Interviewer: A proline at the start of a helix marks this site on Cas2, a CRISPR-associated endoribonuclease from Alphaproteobacteria.

The target sequence is: MTMSRGTHLYVFAYDIERDRARARVAKLLENDLVRVQKSVFEGRMTPAAARRIAEKIERELAPTDSLRVYAITAQGLDASRSFGMAPIAEKSAFLLF

The starting minibinder, 80 residues long, is: SIDLEKLGRFLLVIESPRGKVGFYYNLSPYEAIEIAENASEEDARFFLEGYREAYKNPNLSPELRKFVKFIIEKYERKLA

How do they meet?

Designer: That proline, the target's P47, lies against the binder's second helix. Nearby, the binder's second strand and the loop before it form backbone hydrogen bonds with target L67, V69 and A71. Every structure and binding verdict here comes from computation, with no experiment behind it.

Interviewer: What does E15R+R18K do to the binder?

Designer: E15, in the first strand, has no stable partner, while loop residue R18 rests against target E58. The variant scores far below the start and has no reliable docked position. Lysine may be a poor stand-in for arginine beside E58, but the charge reversal at 15 could also be responsible.

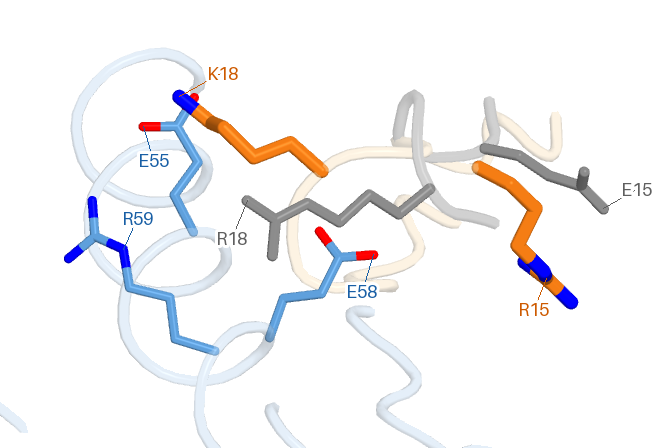
E15R+R18K is overlaid on the earlier pose, with old side chains gray, new ones orange, and target E55, E58 and R59 blue. Dashes in these pictures mark polar contacts in a single prediction; the description keeps to bonds found in a majority of the models.

Interviewer: And E31Q+F46D?

Designer: E31, in the first helix, hydrogen-bonds to target T73 and touches Q75. F46, in the second, lies against target R51. Predicted binding is greatly reduced, and the complex becomes uncertain. Aspartate could pair with arginine, but may be unable to replace a ring's broad contact.

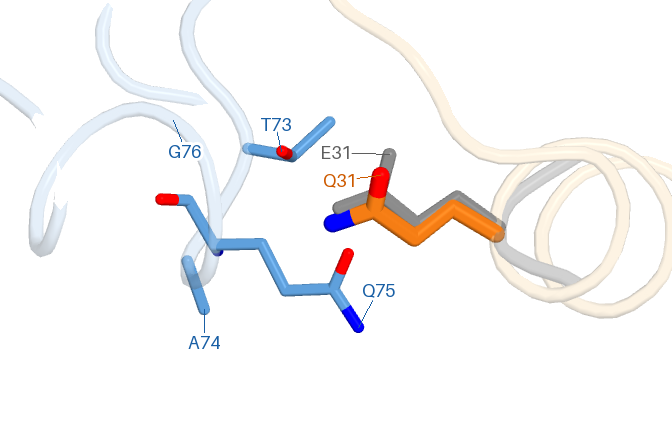
E31Q is overlaid on the earlier pose near target T73 and Q75.

Interviewer: What about V21M+Y24V, in the second strand?

Designer: V21 touches target E58 and L67. Y24 lies against target R68 and Y70 while its backbone pairs with V69 and A71. This ranks far lower, without a dependable binding mode. Valine probably covers less of the target than the ring, and methionine may crowd its neighbors.

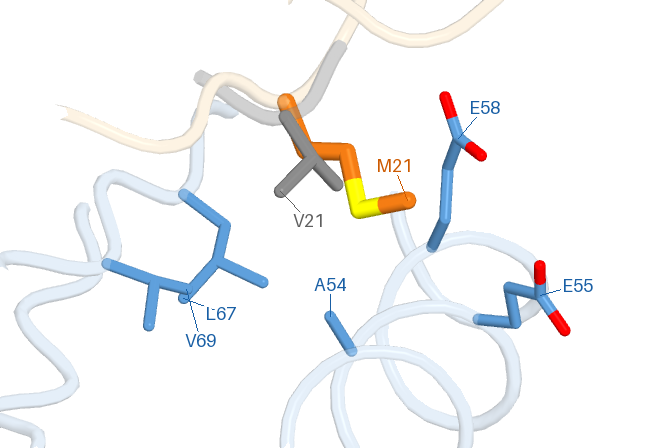
V21M is shown with target A54, E58 and L67.

Interviewer: How does F23W+N26P fare on the same strand?

Designer: F23 nestles among target R51, A54 and V69, whereas N26 only grazes target T73. The variant scores far below the start, and its placement is unclear. Tryptophan may be too bulky, and proline, lacking a backbone NH, may disrupt the strand.

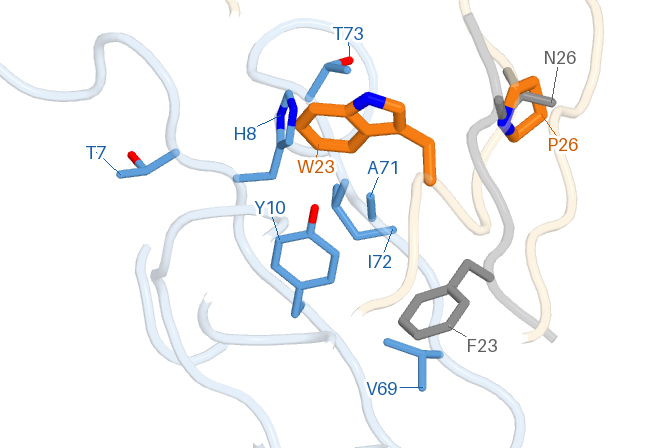
F23W+N26P is overlaid on the earlier pose beside target Y10, V69, A71 and T73.

Interviewer: And Y24F+S28T?

Designer: Y24 is the ring against target R68 and Y70, and loop residue S28 brushes target Q75. Predicted binding is improved, making this the current lead. F24 keeps the side-chain and backbone contacts, and T28 remains peripheral, though binder R9 loses its hydrogen bond to Q75. The tyrosine hydroxyl looks dispensable, but the contacts don't explain the gain.

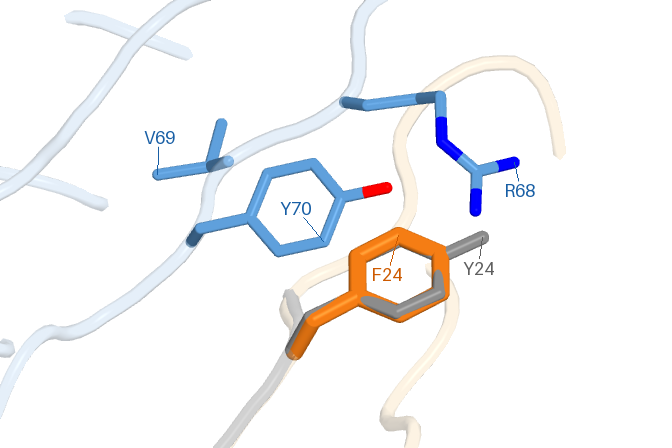
Y24F is shown with target R68, V69 and Y70.

Interviewer: What happens with R18M+F23D?

Designer: R18 touches target E58, and F23 sits between the target's helix and strand. The pair ranks far below the current lead, with no trustworthy complex. Burying a charge near target A54 and V69 is probably costly, although losing the arginine may contribute.

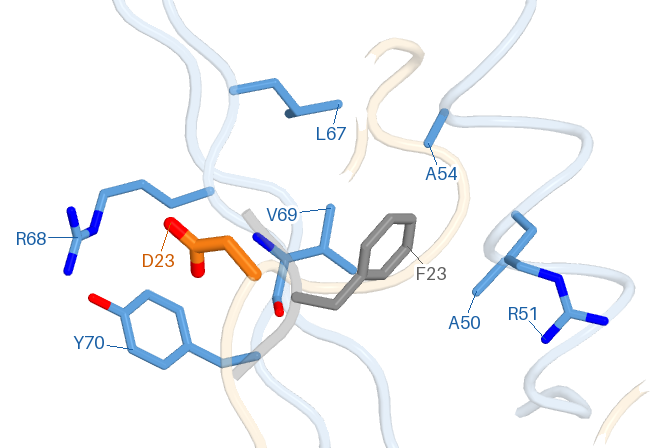
F23D is overlaid on the earlier pose among target R51, A54 and V69.

Interviewer: And with Y25F+A39R?

Designer: Strand residue Y25 contacts target Y10 and A71, hydrogen-bonding to Y10. A39, in a loop, has no regular contact. Predicted binding is reduced. F25 keeps the packing but loses the hydrogen bond, while R39 touches target G6 and hydrogen-bonds to H8. This hydroxyl may be worth more than the new contacts, though neither substitution is tested alone.

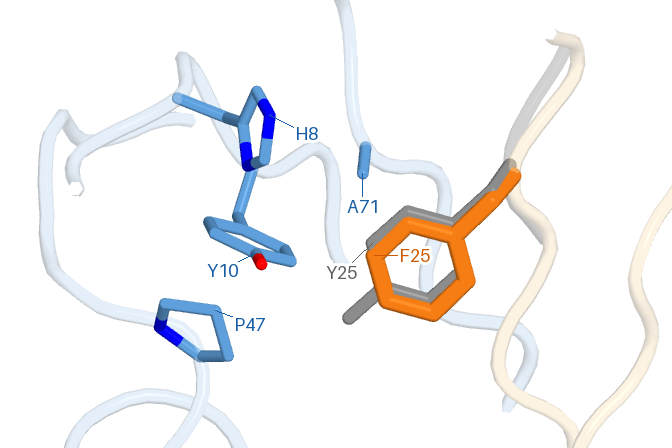
Y25F is shown with target H8, Y10 and A71.

Interviewer: What about K20V+F47L?

Designer: Loop residue K20 contacts and hydrogen-bonds to target E58 and L61, and pairs its backbone with L67. F47 meets target P47. The variant ranks higher and becomes the current lead.

V20 keeps the backbone pairing and lies against target E58, L61 and P63, while binder R18 takes over hydrogen bonding to E58 and L61, through their backbones. Binder L47 still meets the proline, now joined by F46, although binder E42 and D43 lose their salt bridges to target R51. Better nonpolar fit at either site may outweigh that loss.

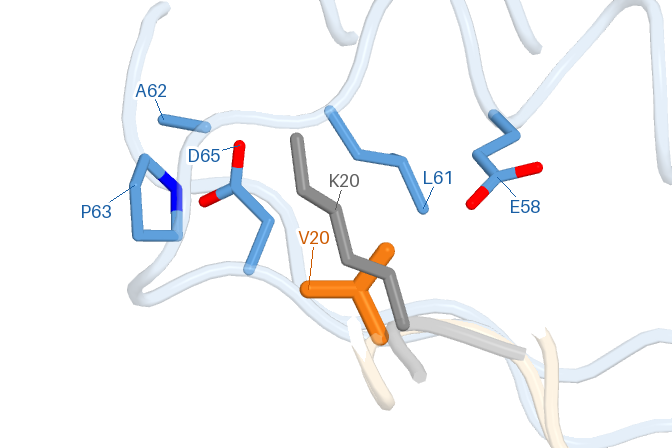
K20V is shown with target E58, L61 and P63.

Interviewer: How does R9K+L47V compare?

Designer: Loop residue R9 is again modelled hydrogen-bonding to target Q75, and L47 touches target P47. The variant scores far below the current lead and finds no convincing placement. Both replacements are chemically conservative but shorter, so lost reach is one possible cause.

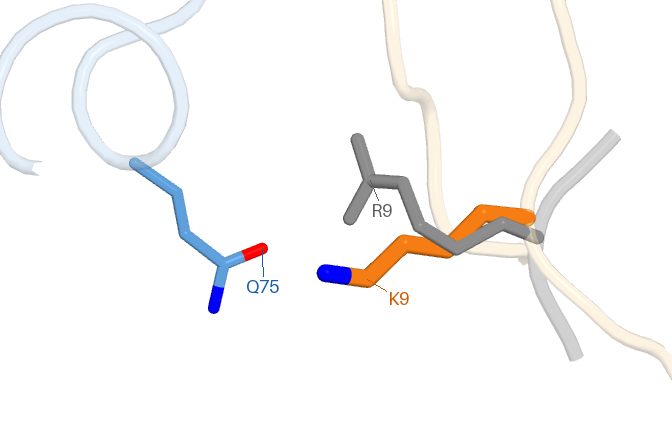
R9K is overlaid on the earlier pose beside target Q75.

Interviewer: And F46Q+E49D, in the second helix?

Designer: F46 covers target P47 and R51, and E49 forms a salt bridge with that arginine. Predicted binding is sharply reduced, leaving the docking unresolved. As with aspartate earlier, a polar residue at 46 may sacrifice useful packing, and D49 may fall short of R51.

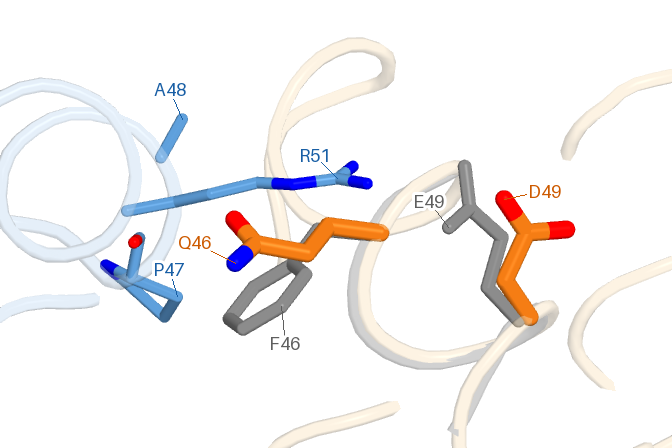
F46Q+E49D is overlaid on the earlier pose near target P47, A48 and R51.

Interviewer: What does G22A+I35S do?

Designer: G22 pairs its backbone with target L67 and V69, and I35, in the first helix, leans on target H8. This scores above the current lead and replaces it. A22 keeps the pairing, while S35 hardly reaches H8. The contacts offer no clear explanation, though alanine may steady the strand because it is less flexible than glycine.

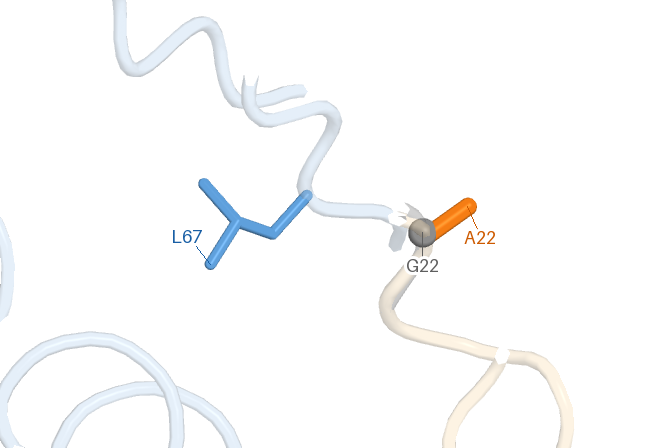
G22A is shown with target L67.

Interviewer: What about Y25I+D43I?

Designer: Y25 now touches target H8 as well as Y10 and A71, and retains its bond to Y10. D43, in the second helix, touches target P47 and hydrogen-bonds to the A48 backbone. The variant ranks much lower, with no reliable arrangement. Isoleucine's side chain can make neither hydrogen bond, which plausibly matters.

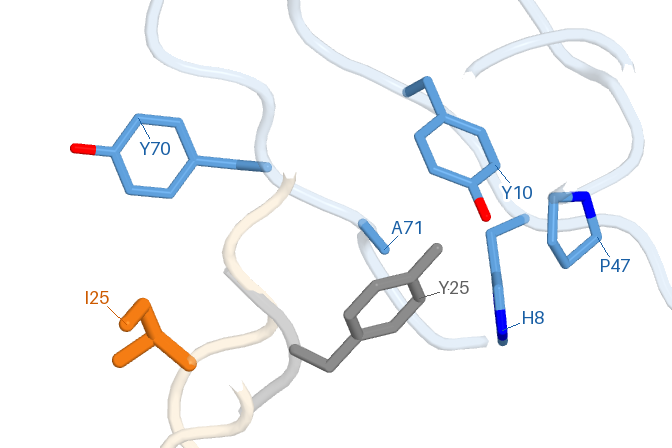
Y25I is overlaid on the earlier pose near target H8, Y10 and A71.

Interviewer: And F24Q+N26H?

Designer: F24 spans target R68 and Y70, while N26 skims target T73. Predicted binding is greatly reduced. Q24 keeps the backbone pairing and the Y70 contact but leaves R68, and H26 stays marginal. The binder shifts, and its R9 loses the bond to target Q75. That suggests the ring helps set the binder's position.

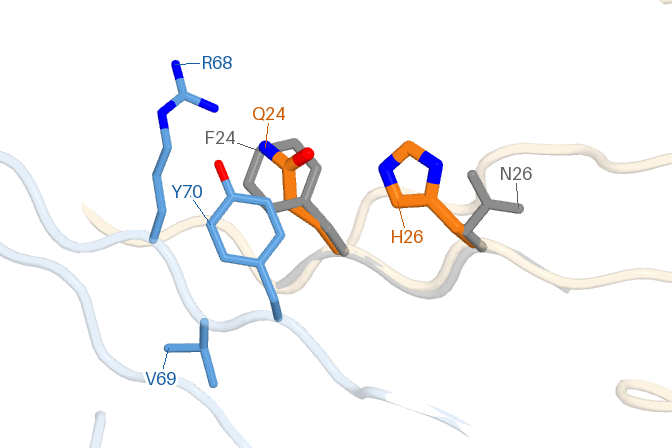
F24Q+N26H is shown with target R68, V69 and Y70.

Interviewer: How does L47F+E49A fare?

Designer: L47 sits on target P47, and E49 pairs with target R51. The variant scores far below the current lead. F47 still touches the proline, but binder F46 no longer does. A49 has no lasting contact, and binder E42 picks up R51 instead. The larger ring may displace F46, or the new salt bridge may be a poor replacement.

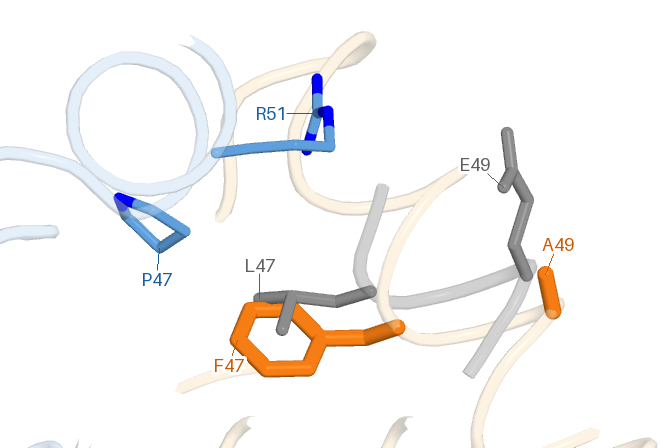
L47F+E49A is shown with target P47 and R51.

Interviewer: What about F23V+L27S?

Designer: F23 now contacts target A50, R51, A54 and V69, while L27, farther along the strand, just brushes target T73. This ranks far lower, and the binding mode is uncertain. Valine probably underfills the ring's space, and serine might weaken the binder's own fold.

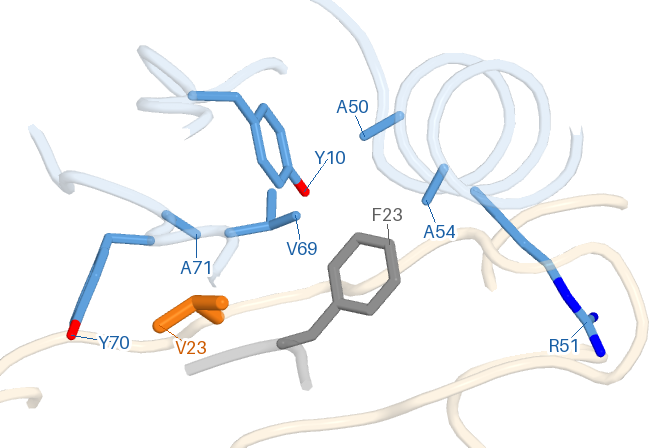
F23V is overlaid on the earlier pose among target A50, R51, A54 and V69.

Interviewer: And L27I+S35K?

Designer: L27 and S35 make only glancing contact, with target T73 and H8 respectively. Predicted binding is greatly reduced, with no credible complex. Such light contacts don't explain that, though crowding by lysine or altered internal packing is possible.

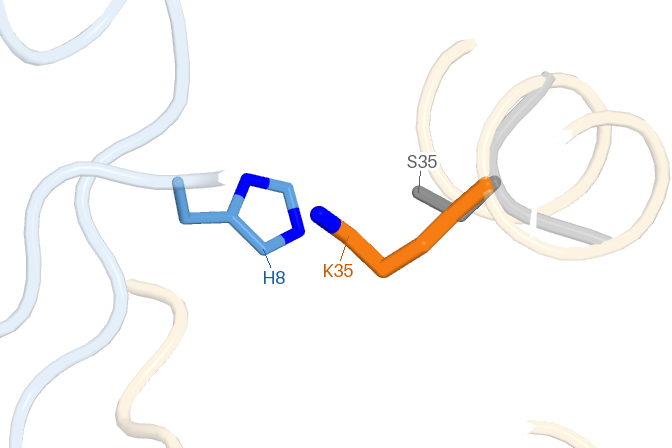
S35K is overlaid on the earlier pose beside target H8.

Interviewer: What happens with E42D+D43W?

Designer: E42 touches target A48 and forms a salt bridge with R52. D43 meets target P47 and the A48 backbone. The pair scores far below the current lead and cannot be placed with confidence. A small carboxylate suits the free NH groups at the start of a helix, so tryptophan probably fits badly. Shortening E42 may also strain its salt bridge.

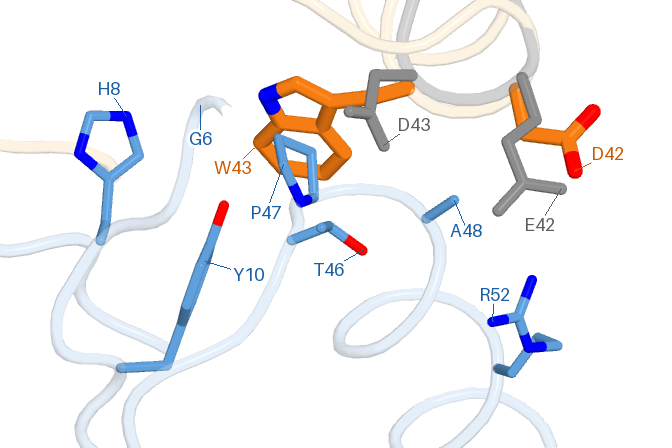
E42D+D43W is overlaid on the earlier pose near target P47, A48 and R52.

Interviewer: And R18V+D43E?

Designer: R18 forms a salt bridge with target E58 and hydrogen-bonds to the E58 and L61 backbones, while D43 holds the backbone of target A48. The variant ranks much lower, again with uncertain docking. Valine cannot reproduce arginine's polar contacts, and glutamate may be too long despite keeping the charge.

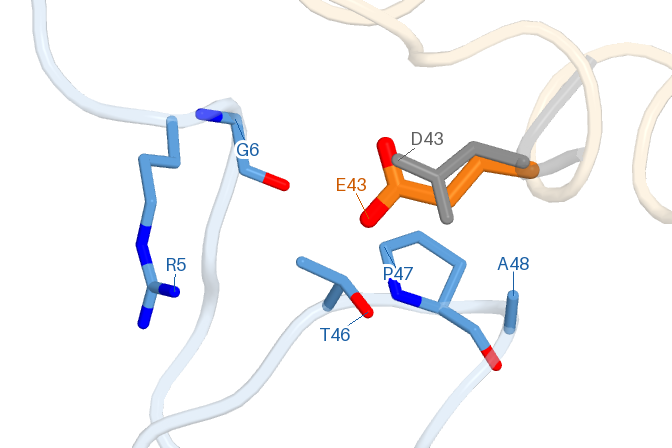
D43E is overlaid on the earlier pose near target T46, P47 and A48.

Interviewer: Which design ranks highest overall?

Designer: The one carrying K20V+G22A+Y24F+S28T+I35S+F47L. It scores far above the start, and its interface is predicted with confidence.

Its sequence is: SIDLEKLGRFLLVIESPRGVVAFFYNLTPYEAIESAENASEEDARFLLEGYREAYKNPNLSPELRKFVKFIIEKYERKLA

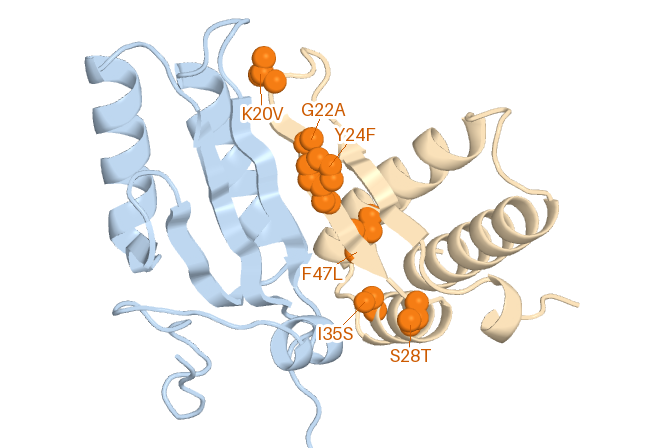
The whole final complex shows the target in pale blue and the binder in pale orange, with side chains that differ from the start as orange spheres.

Interviewer: So what does this target want from a binder?

Designer: The predictions favor a strand paired with target L67, V69 and A71. Along that stretch of the binder, they favor valines at 20 and 21, alanine at 22, phenylalanines at 23 and 24, and a tyrosine at 25 that hydrogen-bonds to target Y10.

Target P47 is best served by nonpolar cover from binder F46 and L47, with a short aspartate at 43 bonding to the neighboring A48 backbone. Complementary charges surround this core: binder R18 with target E58, and binder E42 and E49 with target R52 and R51. Binder R9 and E31 add hydrogen bonds to target Q75 and T73.

The predictions disfavor variants that resize F23, trade the interface rings for smaller or polar side chains, replace R18 or D43, or shorten the salt-bridging glutamates. Because the substitutions all come in pairs, each preference at a single position remains an inference.